Substitutions in a minibinder against a DUF503-containing protein

Target, a bacterial protein containing DUF503: MGMVIGFGTISLRLPENNTLKGKRKIIKSILGKMKNTFNVSAAEVDYNDVHRKAEIGFSMVGNETGHINSKMDKLINMVDDSGIAELIDTQIEIMHC

Starting binder, 67 residues: MDEKELEKELEDEFAKELKRLEKLLRRVSDKVMERLEKFLKTIEKFPPEAQVEIIKGVREQVEKALS

The two are predicted to dock like this:
């Protein structure tokens, strides 16, 4: 009976964004997809006043490490498909329950 | 609500969600608090609102997984 929790941060750049209002719209969309499409708990955790950067903290539950890795791949693809956000770093730890 | 009162409310909500998560995870393993230590150290660096959001989401996901 396996349960694993994957958690960490994703660092993003928004190279064409010029306003905090624009950033909030972009980040809100990314957070919404993480939460509602991929069932990943997420929130912005740094660079809140910086319009071209964001750091997103996340956590997710899975039955094995492969499930966590699959979700991370999907998140990376979602960011790539956005055409607006550039993923510059990911940090992930996996806890086996 | 001023900033001190909001911070206290977020701390109280976090503590409540942590207790609920701990109770759920103890149904799976007696060693869960040792393993939760890394998780807690990582998220305690986040702003209080983010800490609450993340731990509540994990608690909900764990609760669903055990149901």
């Amino acid at each position: 009976m396996g349960m694993v929790i994957g958690f960490g941060t994703i660092s993003l750049r928004l190279p064409e964004n010029n306003t905090l209002k624009g950033k909030r719209k972009i980040i809100k969309s990314i957070l919404g997809k993480m939460k509602n499409t991929f069932n990943v708990s997420a929130a912005e955790v740094d660079y809140n006043d910086v319009h071209r950067k964001a750091e997103i903290g996340f956590s997710m539950v899975g039955n094995e490490t492969g499930h966590i890795n699959s979700k991370m791949d999907k998140l990376i693809n979602m960011v790539d498909d956005s055409g607006i956000a550039e993923l510059i770093d990911t940090q992930i730890e996996i806890m086996h329950c | 609500m001023d900033e001190k009162e909001l911070e206290k409310e977020l701390e109280d909500e976090f503590a409540k969600e942590l207790k609920r998560l701990e109770k759920l995870l103890r149904r799976v393993s007696d060693k869960v608090m040792e393993r939760l230590e890394k998780f807690l150290k990582t998220i305690e660096k986040f702003p209080p609102e983010a800490q609450v959001e993340i731990i509540k989401g994990v608690r909900e996901q764990v609760e669903k997984a055990l149901s």

The site lies mostly on target strands, with hydrophobic Met3, Ile5, Phe7, Val45 and Met95 alongside polar Ser41, Ser59 and Glu93. The binder meets it with helices 2 and 3 and their connecting loop. All structures and binding outcomes here come from computation, not measurement. Each variant alters the parent sequence, meaning the best binder so far.

1. Problem: In which direction do S29A and L36Y push predicted binding? Solution: Sharply downward. Binder Ser29 originally grazes target Cys97, and Leu36 in helix 2 rests on target Met95. Tyrosine may be too bulky there, but the variant has no reliable placement, and neither substitution is isolated.

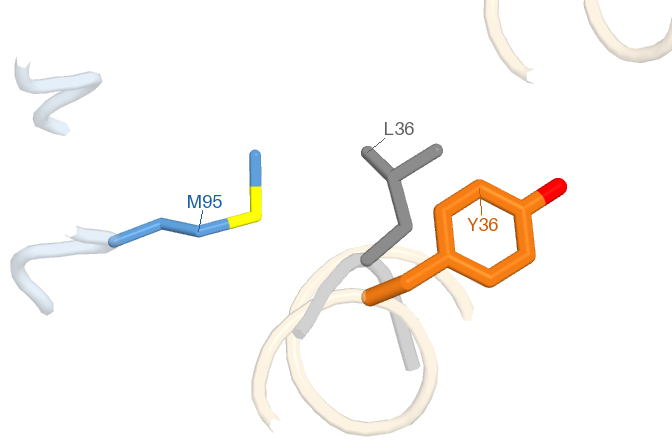
L36Y beside target Met95, with the old side chain gray, the new one orange and target residues blue. Each close-up shows one of several predicted models, with close polar atoms joined by dashes; a bond that most other predictions lack is treated as absent in the text.

2. Problem: Does A65E favour modelled binding or disfavour it? Solution: Neither, it seems. In helix 3, alanine only brushes target Met3, while the longer glutamate lies against it. The closer contact brings no evident benefit, and the parent sequence stays.

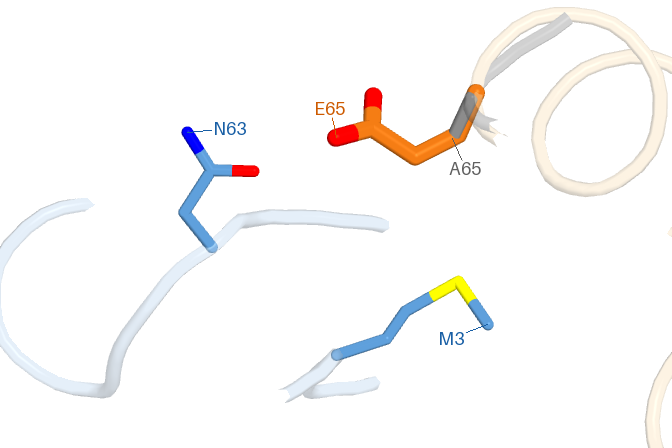
A65E near target Met3 and Asn63.

3. Problem: Is M33E with F46Y a predicted gain-of-affinity pair? Solution: Yes, computed affinity improves, and both enter the parent sequence. Binder position 33 makes no lasting contact before or after. In the binder's loop, Phe46 touches target Thr9, Val45 and Gly57, whereas tyrosine keeps only Thr9. Binder Phe39 gains target Met95, and binder Glu53 loses its salt bridge to target Lys35. These contacts do not readily explain the gain.

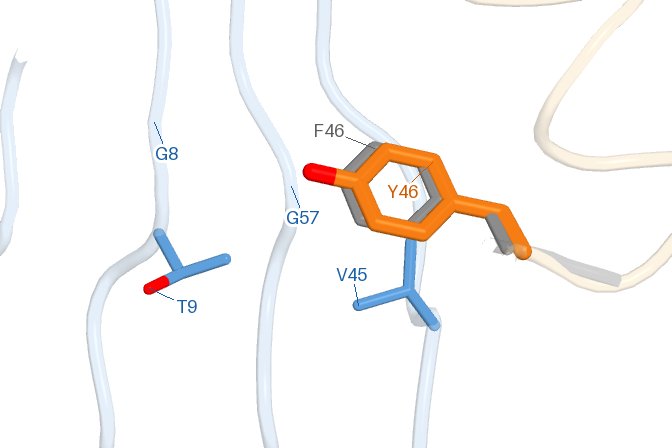
F46Y near target Thr9, Val45 and Gly57.

4. Problem: Is the I54F, V58I variant predicted to bind more strongly? Solution: No, it appears to bind far more weakly. In helix 3, Ile54 skims target Ser59, while phenylalanine reaches target Phe7 and Gly57. Binder Ile58 keeps valine's contact with target Ile5 and adds Ser59. Despite the added contacts, the extra bulk may keep the helix from seating well.

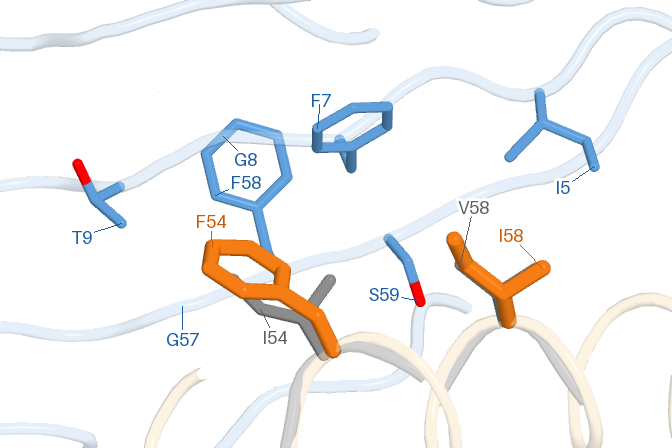
I54F and V58I near target Ile5, Phe7, Gly57 and Ser59, with the old binder laid onto the new pose.

5. Problem: What is the predicted binding consequence of E53D with Q61S? Solution: Greatly reduced binding, with no dependable model of the complex. In the parent's helix 3, Glu53 rests on target Ala43, and Gln61 touches target Met60 and Val61 while hydrogen bonding to the target's Asn39 backbone. Both replacements are shorter and may fail to reach.

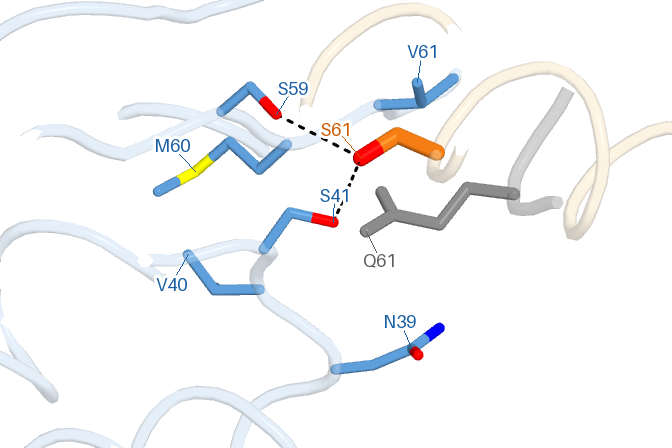
Q61S near target Asn39, Met60 and Val61.

6. Problem: In which direction does A65E push computed binding in the current parent sequence? Solution: Nowhere; it stays about level and is not kept. Glutamate again turns a glancing contact with target Met3 into packing, while binder Gln61 loses its hydrogen bond to target Asn39.

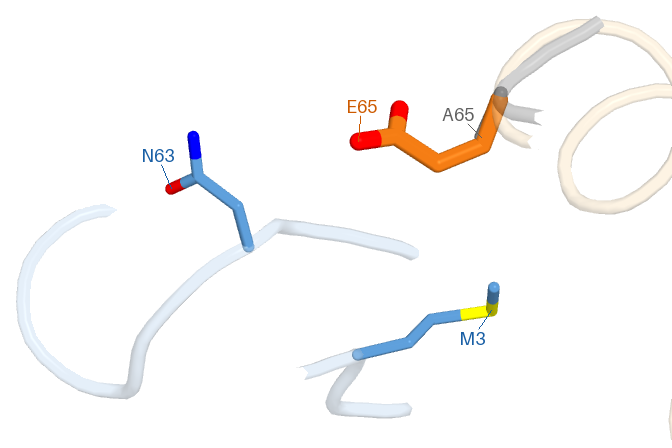
A65E beside target Met3 and Asn63.

7. Problem: Do A50F and V58K favour predicted binding or disfavour it? Solution: They strongly disfavour it, leaving the binder's placement uncertain. In the parent's helix 3, Ala50 sits on target Val45 and Val58 on target Ile5. Burying lysine's charge against a hydrophobic residue is a plausible cost, though the phenyl ring could also interfere.

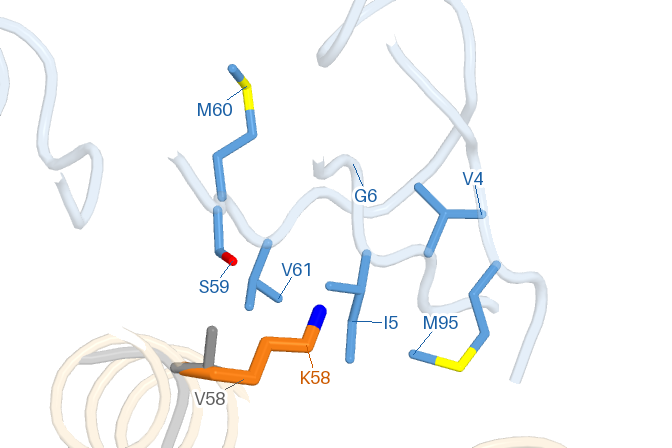
V58K near target Ile5, Ser59 and Val61, with the variant laid onto the earlier design's pose.

8. Problem: Is A50M a gain-of-affinity substitution in the model? Solution: Yes, predicted affinity improves, and this becomes the parent sequence. Alanine touches only target Val45, while methionine also reaches Thr9, Tyr47, Glu55, Ile56 and Gly57, suggesting that its flexible chain fills available space. Binder Tyr46 and Pro47 gain target Gln91 and Tyr47, respectively. Binder Gln61 gains target Val40 but loses its bond to Asn39.

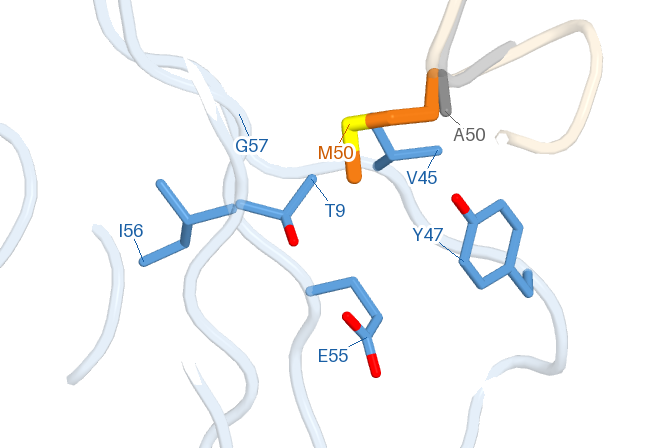
A50M near target Thr9, Val45, Tyr47 and Glu55, with the old binder laid onto the new pose.

9. Problem: Is the Q61M, V62A variant predicted to bind more strongly? Solution: No, far more weakly, and no convincing arrangement emerges. Binder Gln61 hydrogen bonds to target Ser41, and binder Val62 covers target Met3 and Ile5. Removing the amide and shrinking its hydrophobic neighbour may both loosen helix 3.

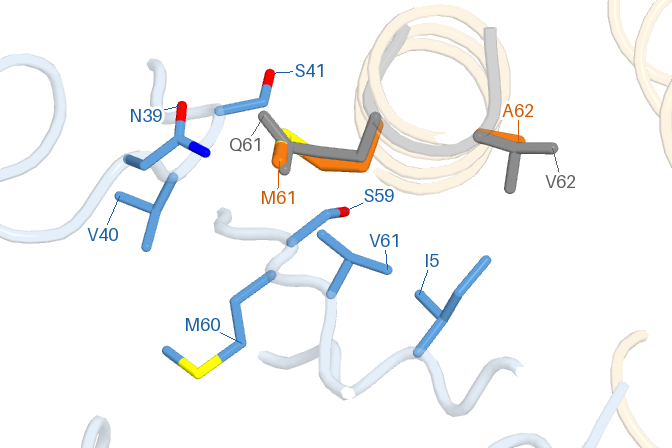
Q61M and V62A near target Ile5, Ser41 and Val61.

10. Problem: How does Q61M with A65E affect expected binding? Solution: It reduces it. Binder Met61 keeps much of glutamine's packing but lacks the hydrogen bond to target Ser41. Binder Glu65 adds target Met3 to alanine's contact with Val61. Since A65E alone is neutral in earlier parents, Q61M is the likelier cause.

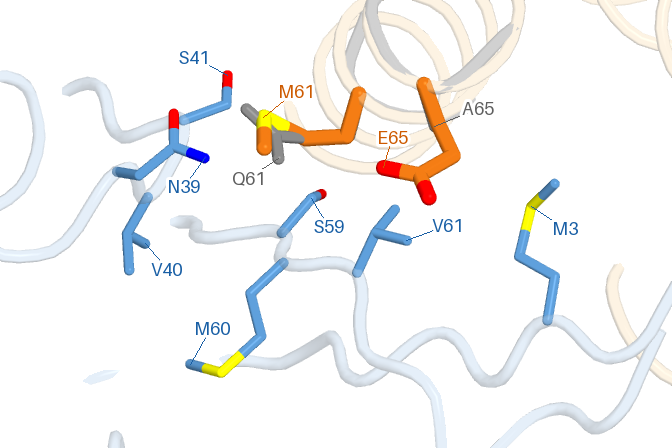
Q61M and A65E near target Met3, Ser41 and Val61.

11. Problem: In which direction do S29Y and Q61M push predicted binding? Solution: Steeply downward. At binder loop position 29, tyrosine reaches target Met3, where serine only grazes Cys97. Binder Met61 gives up the bond to target Ser41 and packing against Ser59 and Met60. Those losses may outweigh the new contact.

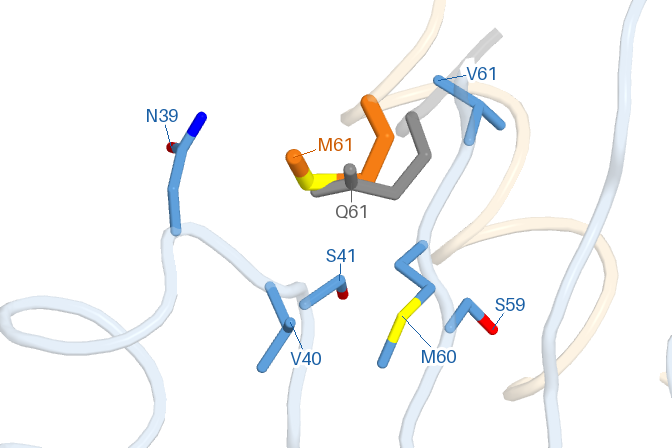
Q61M near target Ser41, Ser59 and Met60.

12. Problem: Do S29Y and M50A favour modelled binding or disfavour it? Solution: They favour it, giving a new parent sequence. Binder Tyr29 lies on target Gly2 and Met3, while binder Ala50 retains only target Val45. The binder shifts, bringing its Leu25 onto target Met3 and moving its Arg35 hydrogen bond from the target's His96 backbone to that of Cys97. Only S29Y separates this sequence from variant 3, so tyrosine earns the credit, probably by extending the interface with its ring.

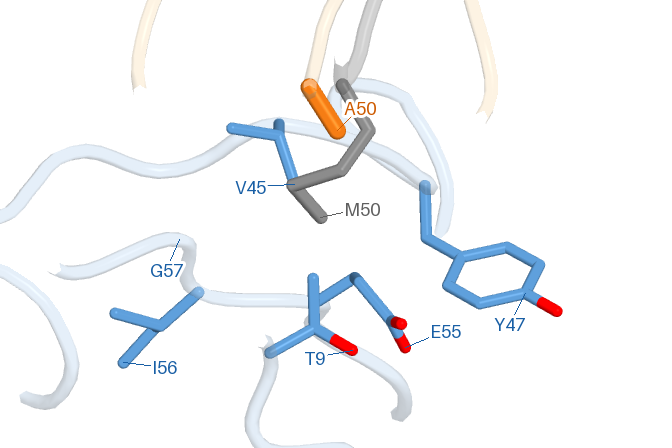
M50A near target Thr9, Val45, Tyr47 and Glu55.

13. Problem: Is E49K with Q61I a predicted gain-of-affinity pair? Solution: No, computed affinity falls heavily. Early in helix 3, Lys49 rests on target Val45, which glutamate only skims. Binder Ile61 contacts target Ile5, Ser59, Met60 and Val61, but its side chain cannot hydrogen bond to Ser41. Binder Leu25 and Tyr29 also leave target Met3, which may add to the cost.

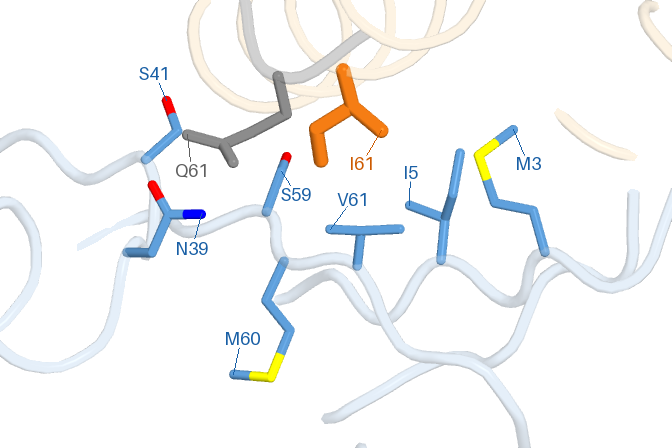
Q61I near target Ile5, Ser41 and Val61.

14. Problem: Is the R35P, I54M variant predicted to bind more strongly? Solution: No, much more weakly. Proline trades arginine's bond to the target's Cys97 backbone for contact with Met95, and may distort helix 2. Methionine meets target Val45, abandoning isoleucine's contact with Phe7 and backbone bond to Ser59. The binder shifts, and either substitution could be responsible.

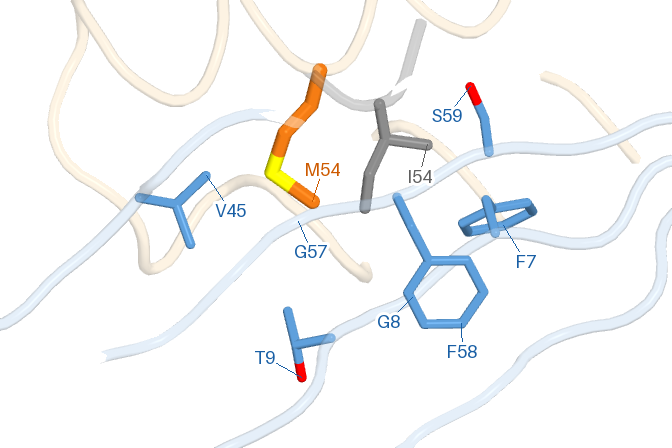
I54M near target Phe7, Val45 and Ser59.

15. Problem: What is the computed binding consequence of Y29F with Q61M? Solution: Greatly reduced binding. Lacking the hydroxyl, binder Phe29 keeps target Met3 but loses Gly2. Target Ser41 loses hydrogen bonds from binder positions 57, 60 and 61, suggesting that this polar network matters.

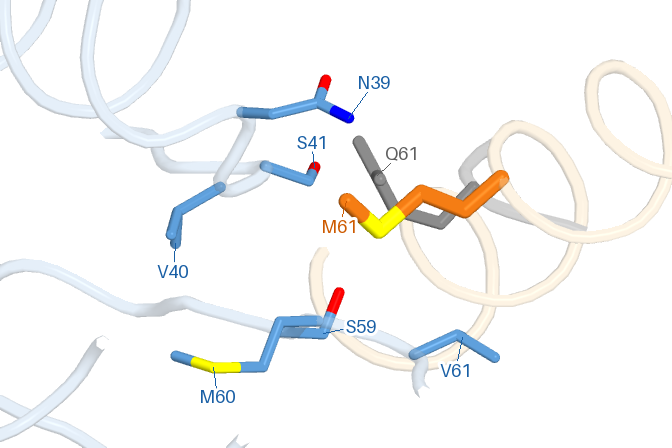
Q61M near target Asn39, Val40 and Ser41.

16. Problem: In which direction do R35K and K64E push predicted binding? Solution: Far downward. Binder Lys35 still touches target Cys97 but lacks arginine's bond to its backbone. Late in helix 3, Glu64 scarcely meets target Asn39, to which lysine donates a hydrogen bond. Either lost bond could contribute.

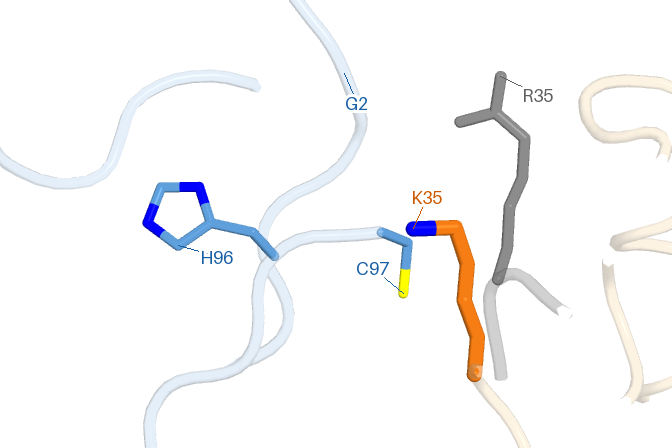
R35K near target Gly2, His96 and Cys97.

17. Problem: Do F39Y and K45S favour modelled binding or disfavour it? Solution: They disfavour it. In helix 2, Tyr39 keeps phenylalanine's contacts with target Ile5, Phe7 and Met95 and adds a hydrogen bond to Ser59. Binder Ser45 loses lysine's salt bridge to target Glu93, and the binder shifts. Although binder Lys38 takes over that pairing, the rearrangement or a buried hydroxyl may be costly.

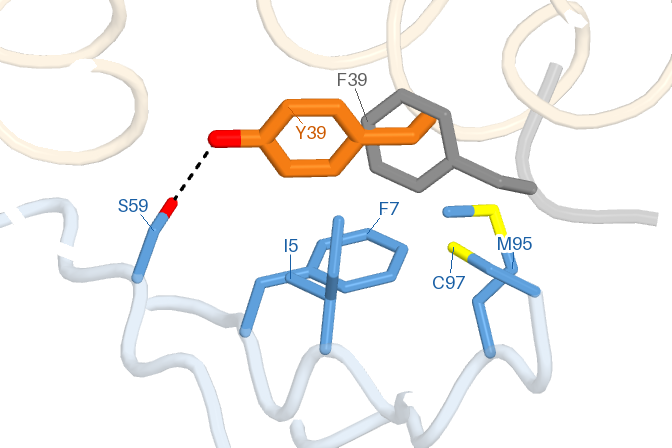
F39Y near target Ile5, Phe7, Ser59 and Met95.

The best design is variant 12, which carries S29Y, M33E and F46Y and is predicted to bind far better than the start, with a confidently modelled interface.

Its sequence: MDEKELEKELEDEFAKELKRLEKLLRRVYDKVEERLEKFLKTIEKYPPEAQVEIIKGVREQVEKALS

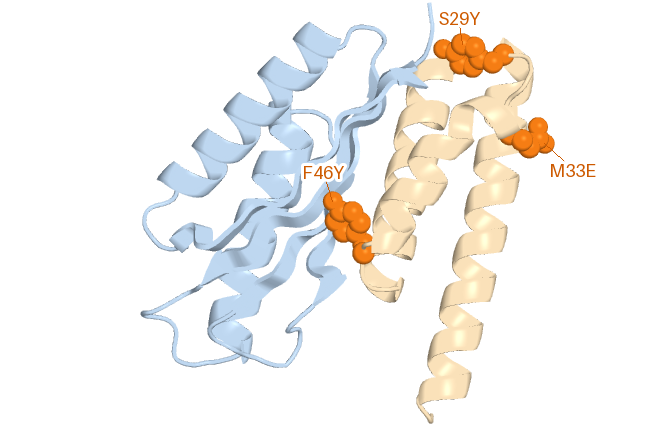
The final complex, with the target pale blue, the binder pale orange and side chains that differ from the start as orange spheres.

The predictions favour a binder that covers the target's hydrophobic strands with closely fitting side chains. Binder Phe39 lies over target Ile5, Phe7 and Met95, supported by binder Ile54 and Val58. At the edges, binder Tyr29 covers target Gly2 and Met3, and binder Tyr46, introduced only alongside M33E, reaches target Thr9 and Glu93. Binder position 50 accepts alanine or methionine; methionine helps with Ser29, but its own effect alongside Tyr29 is not isolated.

They also favour long polar side chains around that core: binder Gln61 for target Ser41, Arg35 for the target's Cys97 backbone, Lys45 for target Glu93 and Lys64 for target Asn39. Gln61 has the most support, since every variant replacing it fares worse. The changes to avoid, all inferred from paired substitutions, are removing these polar groups, adding bulk at binder positions 36, 54 or 58, placing charge at 58 and putting proline in helix 2.